# Side-chain replacements in a minibinder against a helix-turn-helix domain-containing protein

Target, from a helix-turn-helix domain-containing protein: MTQDWYSIEQVAERLGLHVATVRGYVRDGRLNAVRIGKQYRVARADFEALTGRPADPGERERRLDVSAVLDVDGIDAETADRITTLLNGLPTGPRGKPVLHLHAVHDAERARLKVLTTGEARATAEVLRLVAALVEEETA

Starting binder: SKLEYVREWKGKLAKERAVAEEDFSESPEVMANVDAYEKFLNKAENDEEGEYDEDDVYDIVWEKSMALVRAQYAYILRKRAQQ

Co-folded model of the target and the binder:
């Protein structure tokens, strides 16, 4: 039977740490815990995140960022407005880290939309796929 | 501040809802994502007990924005397959 919740004492015992150290982790935000009365409970996922490899060993060794310019020619004002509205609805990323920065410039006279992007490759790819699909849907 | 951020994103979501109603209204997934996002922002605006700090709001807004992107893309792909 797997244990889904751990007390602070159980976390300390399993990690070979003093209880005060683990309480410090909770106080400092390094370990997520739910307070039930005067006791803290730590979900198994949060405990496993603390006991595993450093949170970013793959992130430290390999990061894939992209800088891209998307040029859309022959775009009408309605489609350009739709795309710009969708892009303006995207935040820069969780917790203040720049995961995705997008800037759209619409030149209505030339029927051109330019999207400038920098950010984490996976998130950027998802957004660019949507933009491409919206453009292609109009021409069908 | 947290409240200013929530109010800013409520305004942005209102525009996203208009797009969803115009172009994605036949997608239950897109509309459910817009609804869940709006429900969260309303809850965060009225969060008198402090359930969400500013970092929580930022992270959830990001998660919901990306979920909406994914739902919109999935809908477009489904419509193409029907053509």
């Amino acid at each position: 039977m797997t244990q889904d919740w751990y007390s602070i004492e159980q976390v300390a015992e399993r990690l070979g740490l003093h209880v005060a150290t683990v309480r410090g982790y909770v106080r400092d935000g390094r370990l997520n815990a739910v307070r039930i009365g005067k006791q803290y409970r730590v979900a198994r996922a949060d405990f496993e995140a603390l006991t595993g490899r450093p949170a970013d060993p793959g992130e430290r060794e390999r990061r894939l960022d992209v800088s891209a310019v998307l040029d859309v020619d022959g775009i009408d004002a309605e489609t350009a407005d739709r795309i710009t509205t969708l892009l303006n609805g995207l935040p820069t990323g969780p917790r203040g880290k720049p995961v995705l920065h997008l800037h759209a410039v619409h030149d209505a006279e030339r029927a051109r939309l330019k999207v400038l992007t920098t950010g984490e490759a996976r998130a950027t790819a998802e957004v660019l796929r949507l933009v491409a699909a919206l453009v292609e849907e109009e021409t069908a | 501040s947290k409240l200013e951020y929530v109010r800013e994103w409520k305004g942005k979501l209102a525009k996203e809802r208009a797009v969803a109603e115009e172009d994605f209204s036949e997608s239950p997934e897109v509309m459910a994502n817009v609804d869940a996002y709006e429900k969260f922002l309303n809850k965060a605006e009225n969060d008198e007990e402090g359930e969400y700090d500013e970092d929580d709001v930022y992270d959830i807004v990001w998660e919901k924005s990306m979920a909406l992107v994914r739902a919109q893309y999935a809908y477009i792909l489904r419509k193409r397959a029907q053509q």

All structures and changes in binding are computed predictions, not measurements.

## The charged faces of the target helices

Step 1 replaces E with R at binder position 22 and Y with E at position 73. Relative to the starting design, the pair makes a better predicted binder. Binder E22 lies near the like-charged target E78, whereas R22 only grazes target R82. In binder helix 3, E73 gives up the tyrosine's contact with target A133, stays against R129 and L130, and adds a salt bridge to R129. Binder V69 also gains contact with target L90. Better charge matching at either site may be responsible. This variant becomes the template, the design on which further replacements are made.

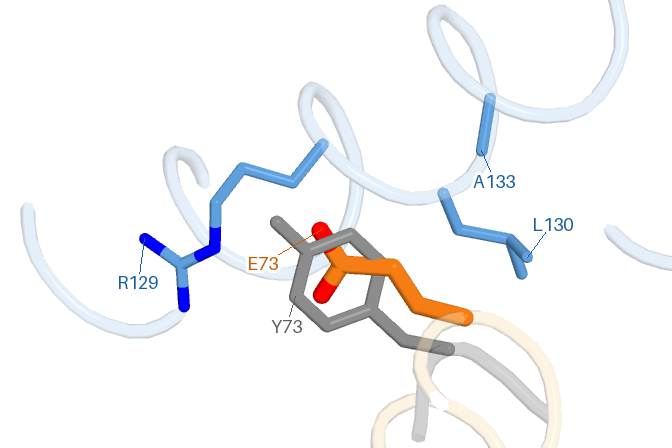
Y to E at position 73 beside target R129, L130 and A133, with the old side chain gray, the new one orange and target residues blue. Each close-up shows one of several predicted models, with close polar atoms joined by dashes; only those that persist from model to model count as bonds in the text.

When step 2 introduces D to N at position 23 and I to K at position 76, predicted binding declines sharply. In the template, binder D23 forms a salt bridge with target R82, and I76 rests on target A133, L134 and E137. The variant cannot be placed reliably on the target. Losing a charge pair and putting a charge on a largely nonpolar patch are both plausible causes.

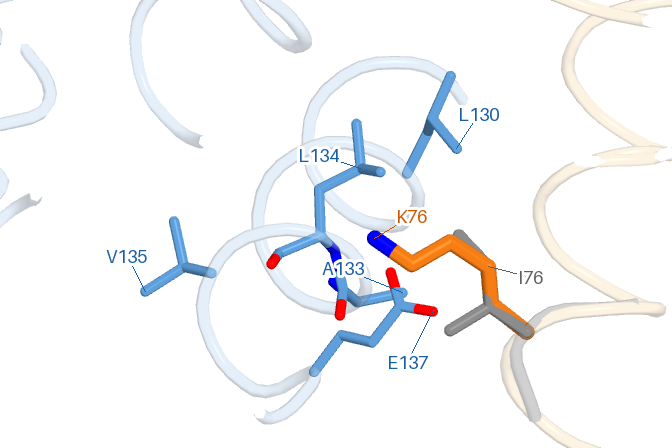
I to K at position 76, overlaid on the template's pose, near target A133, L134 and E137.

With R to Q at position 70 in step 3, the modelled complex seems far more loosely bound. Binder R70 lies against target E126 and forms a salt bridge with it, which neutral glutamine cannot do. No dependable binding arrangement emerges, but the replacement is made alone, so the arginine itself appears important.

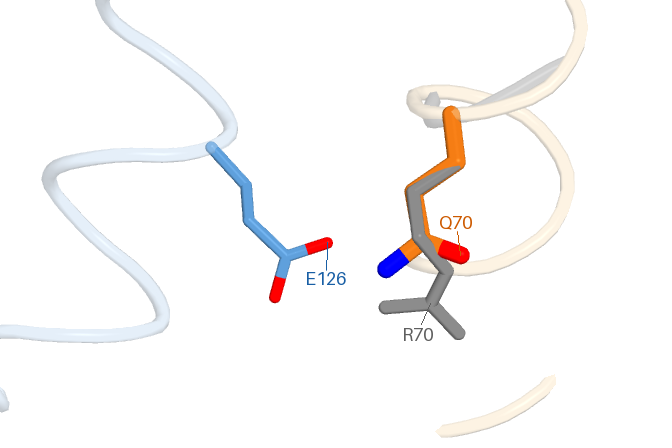
R to Q at position 70, overlaid on the template's pose, beside target E126.

Once step 4 changes R to A at position 70 and R to E at position 80, the binder is expected to grip much more loosely than the template. These arginines pair with target E126 and E136, respectively, and the variant's placement is uncertain. Alanine cannot keep the first pairing, and glutamate would presumably turn the second into a repulsion. Given step 3, losing R70 might suffice.

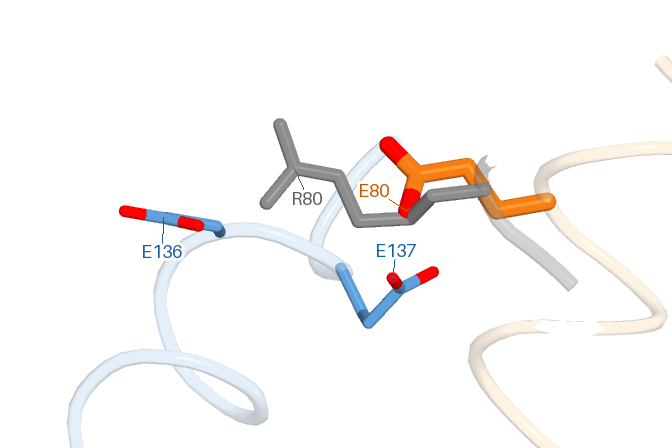
R to E at position 80, with target E136 and E137.

## The R95 loop and the ends of the interface

Step 5, Y to K at position 58, is flagged by the prediction as probably tighter than the template. Binder Y58 lies on target P94 and R95, while K58 keeps only R95. The binder's nearby aspartates now engage that arginine: D55 packs against it, D56 forms a salt bridge, and D59 hydrogen-bonds to its backbone. The benefit may be indirect, with removal of the ring letting R95 settle among the acids. K58 is carried forward.

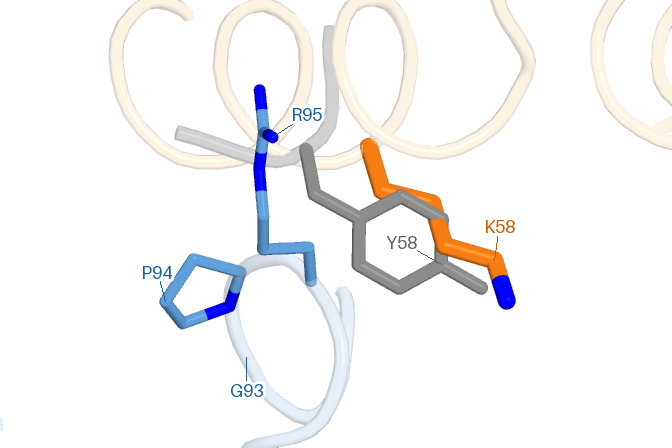
Y to K at position 58, beside target G93, P94 and R95.

In step 6, R to Y at position 80 is predicted to be strongly affinity-reducing. The salt bridge to target E136 gives way to packing on E136, E137 and A140, with hydrogen bonds to the backbone of the glutamates. Binder E16 and D23 also lose their packing on target L86 and R82, respectively. Neutral contacts apparently do not make up for a positive charge beside this acidic stretch.

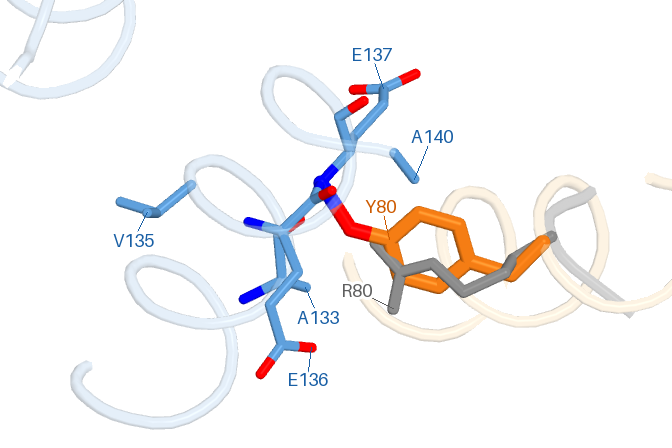
R to Y at position 80, among target A133, E136, E137 and A140.

Relative to the template, F to L at position 24 in step 7 makes an equivalent predicted binder. F24, in a binder loop, only brushes target R82, and L24 has no persistent target contact. Binder E16 loses its packing on target L86 without evident cost. Position 24 seems peripheral, and the template keeps F24.

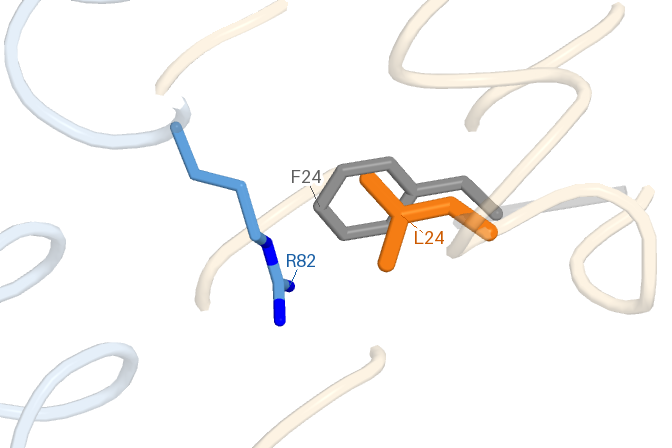
F to L at position 24, near target R82.

When step 8 introduces D to Q at position 59, computed binding declines. Binder Q59 still touches target R95 but lacks the aspartate's salt bridge and backbone hydrogen bond. Binder E16 again leaves target L86, but since step 7 tolerates that loss, the weaker hold on R95 is the likelier cause.

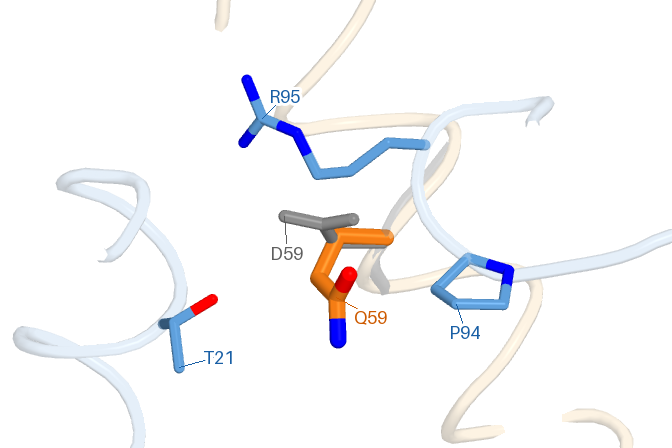
D to Q at position 59 near target P94 and R95, with the old binder overlaid on the new pose.

## The P91 loop and the acidic tail

With W to Y at position 62 and V to A at position 69 in step 9, the predicted complex seems much more loosely bound. Binder W62 spans the target loop from P91 to P94, along with V99, L100 and A123, while V69 rests on target E126 and L130. The variant has no reliable placement. Both replacements shrink central side chains and probably leave gaps, although their effects cannot be separated here.

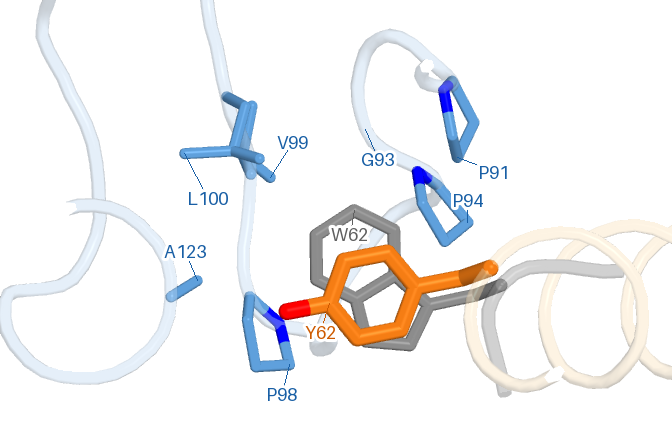
W to Y at position 62, among target P91, G93, P94, V99, L100 and A123.

Once step 10 changes R to N at position 80, the binder is expected to grip more loosely than the template. The short, neutral asparagine merely skims target E136, E137 and E138, and binder K58 loses its packing on target R95. The missing salt bridge to E136 is again a likely cause.

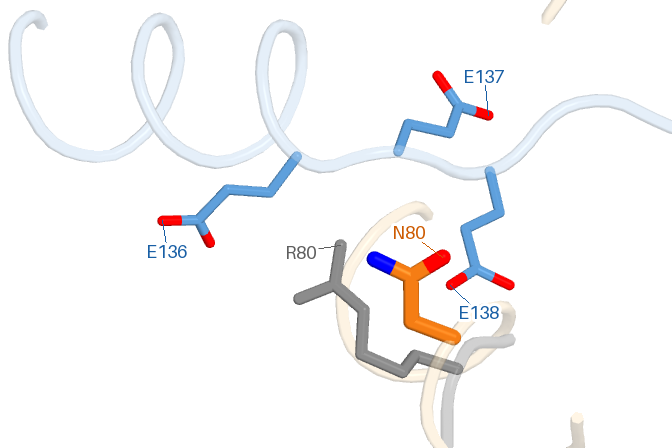
R to N at position 80 near target E136, E137 and E138, with the old binder overlaid on the new pose.

Step 11, R to F at position 80, is predicted to bind far more loosely than the template. Binder F80 trades the salt bridge to target E136 for packing on A140. Both aromatic replacements fare worse than asparagine, which suggests that a bulky ring here carries a cost beyond the lost charge.

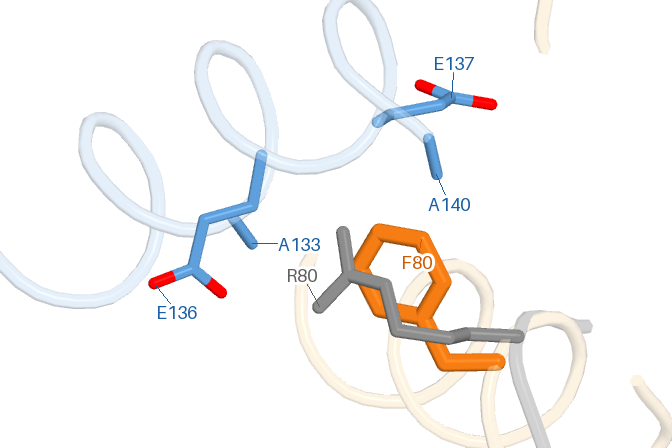
R to F at position 80, with target A133, E136, E137 and A140.

## Along binder helices 1 and 3

In step 12, E to V at position 16 is computed to be affinity-enhancing. Binder E16, in helix 1, lies against target L86 and G89, whereas V16 only lightly meets these residues and T85. Binder Q72 gains packing on L86. The valine's own contacts do not explain the gain, but removing a carboxylate from a nonpolar surface may lower the cost of shedding water. V16 joins the template.

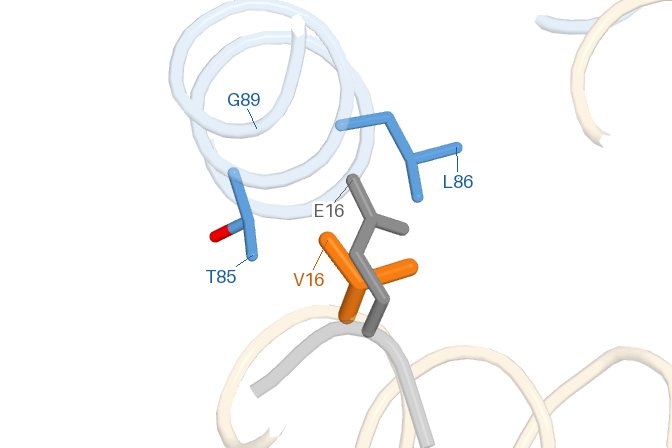
E to V at position 16, facing target T85, L86 and G89.

Step 13 combines D to W at position 59 with E to Q at position 73, making a far poorer predicted binder than the template. Binder W59 rests on target P94 in place of the aspartate's hydrogen bond to the R95 backbone. Binder Q73 still touches target R129 but loses the salt bridge and the L130 contact. Binder D55 and Q72 also come away from target R95 and L130, respectively. Each replacement removes an acid near a target arginine, so either may contribute.

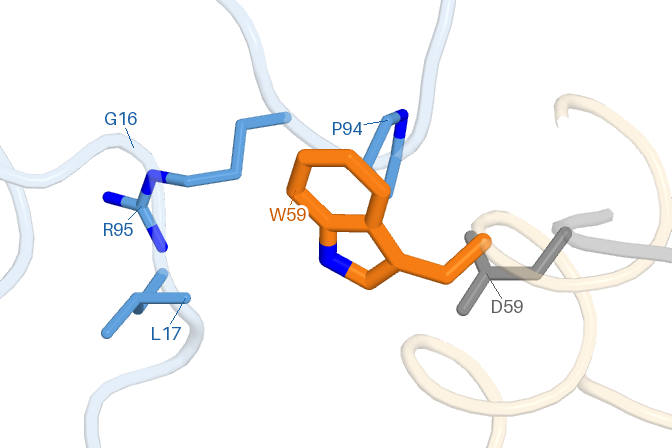
D to W at position 59, near target G16, L17, P94 and R95.

When step 14 introduces R to Q at position 22 and I to L at position 76, predicted binding improves. Binder R22 sits close to the like-charged target R82, whereas Q22 hydrogen-bonds to target E78. A neutral polar group plausibly suits a site where either charge meets a repelling neighbor. Binder L76 keeps target A133 and L134 but not E137. Elsewhere, binder V19 gains contact with target R82, and Q72 loses target L130. Neither replacement is isolated, and both are carried forward.

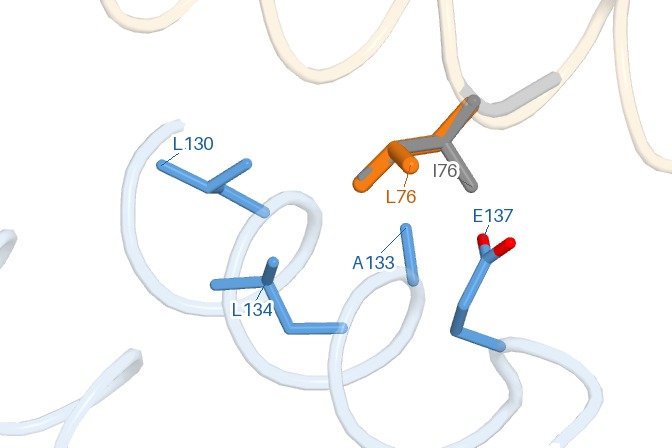
I to L at position 76, against target L130, A133, L134 and E137.

With D to L at position 23 in step 15, the modelled complex seems about as tightly bound. Binder L23 keeps the packing on target R82 without the salt bridge. Binder Q22 loses its hydrogen bond to target E78, and binder Q72 takes over from E73 on target L130. The charge at position 23 thus seems dispensable when packing remains, which casts suspicion on K76 in step 2 without proving it responsible. The template retains D23.

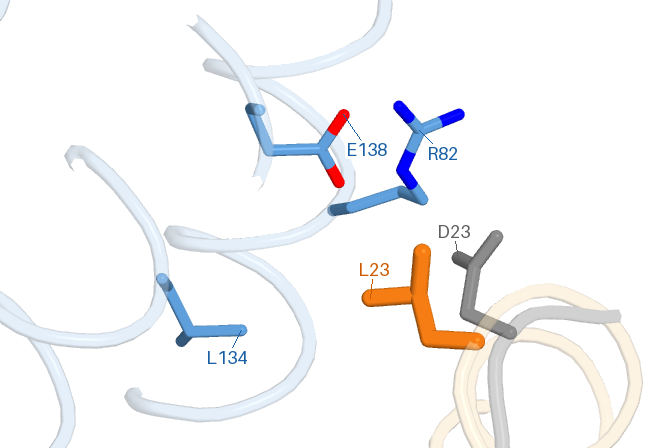
D to L at position 23, with target R82, L134 and E138.

## The target surface from N88 to R95

Once step 16 changes S to I at position 65 and R to K at position 80, the binder is expected to grip much more loosely. Binder I65 adds target L90 to the serine's P91 contact, and K80 preserves the salt bridge to target E136. However, binder W62 and V69 lose target T92 and L90, respectively, and binder K12 loses a hydrogen bond to the target's N88 backbone. The branched isoleucine may displace the loop, though lysine could also be an imperfect substitute for arginine.

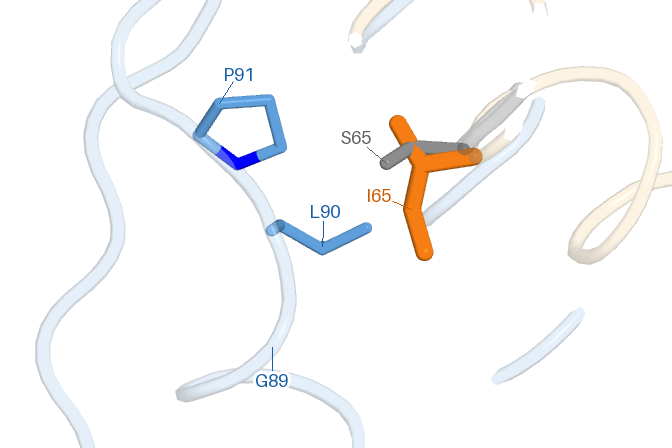
S to I at position 65 near target G89, L90 and P91, with the old binder overlaid on the new pose.

Step 17, K to Q at position 58 with V to E at position 61, is flagged by the prediction as probably far looser than the template. Binder Q58 has only a glancing contact with target P94 and R95, where lysine packs against R95. Binder E61 meets target P91, as valine does. Binder D55 gains a salt bridge to R95, while K12 loses its bond to target N88. A charge against the nonpolar proline ring may be costly, but position 58 could share responsibility.

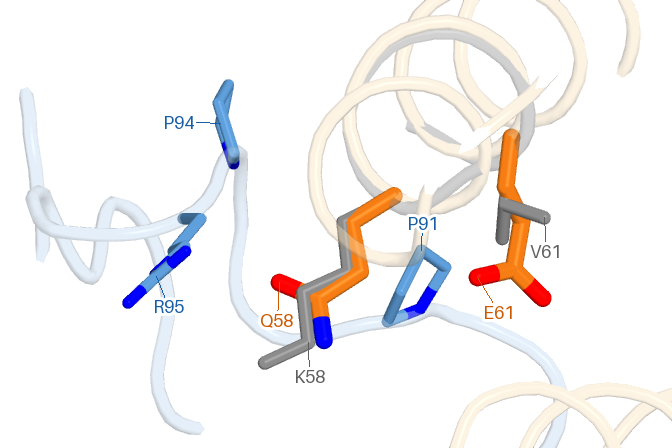
K to Q at position 58 and V to E at position 61 near target P91, P94 and R95, with the old binder overlaid on the new pose.

In step 18, W to R at position 9 with G to E at position 11 is predicted to be affinity-neutral. Binder W9 covers target G89, L90 and P91, whereas R9 keeps P91 and hydrogen-bonds to the G89 backbone. Binder position 11 has no lasting target contact in either form. New packing of binder K12 on target G89, and Q72 on target L130, may help offset the lost ring. Neither replacement is kept.

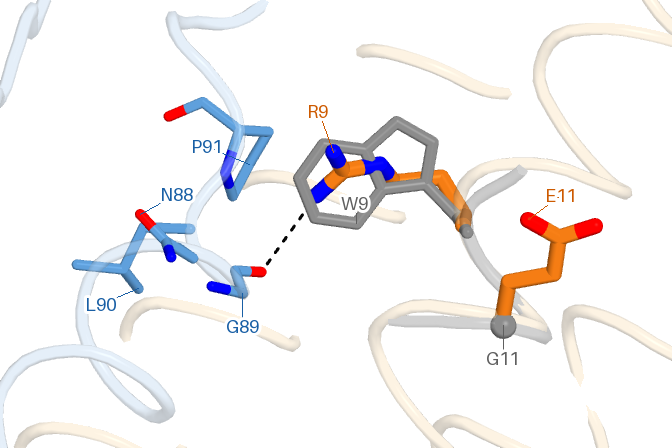
W to R at position 9 and G to E at position 11, with target N88, G89, L90 and P91.

Relative to the template, W to Y at position 62 alone in step 19 makes a poorer predicted binder. Binder Y62 retains target P91 and P94 but loses T92, G93, V99, L100 and A123. Binder D56 also loses its salt bridge to target R95, while Q72 regains target L130. The smaller ring apparently cannot span the surface that tryptophan covers, and W62 stays.

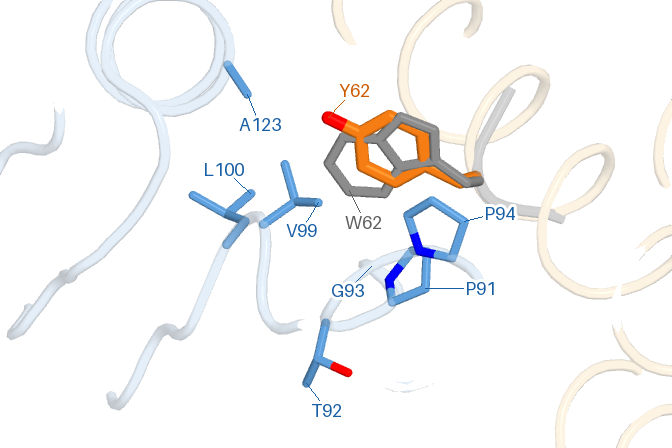
W to Y at position 62, beside target P91 to P94, V99, L100 and A123.

## The interface as a whole

The best design is the step 14 variant, which is predicted to bind far better than the start. It carries V16, Q22, K58, E73 and L76.

Its sequence: SKLEYVREWKGKLAKVRAVAEQDFSESPEVMANVDAYEKFLNKAENDEEGEYDEDDVKDIVWEKSMALVRAQEAYLLRKRAQQ

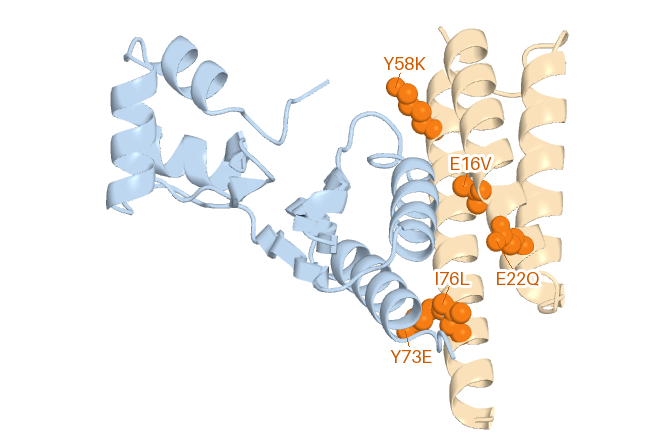
The whole final complex, with the target pale blue, the binder pale orange and side chains that differ from the start as orange spheres.

The predictions favor a nonpolar center carried mainly by binder helix 3. Tryptophan at position 62 spans the target's P91 loop, flanked by compact V61 and S65, while binder M66, V69 and L76 cover target A123, L130, A133 and L134. Around this center they favor complementary charges: binder R70 and R80 against target E126 and E136, and binder D59 and its acidic neighbors around target R95, with lysine preferred to tyrosine at position 58. Binder E73 against target R129 and neutral Q22 near target E78 and R82 also fit, although their support comes only from paired replacements. Valine is preferred to glutamate at binder position 16, and positions 9, 11, 23 and 24 tolerate the changes tried.

The predictions disfavor neutralizing binder positions 59, 70 or 80, placing an aromatic ring at 80, and shrinking W62. Less certainly, they argue against charge at positions 61 and 76 and added bulk at 65.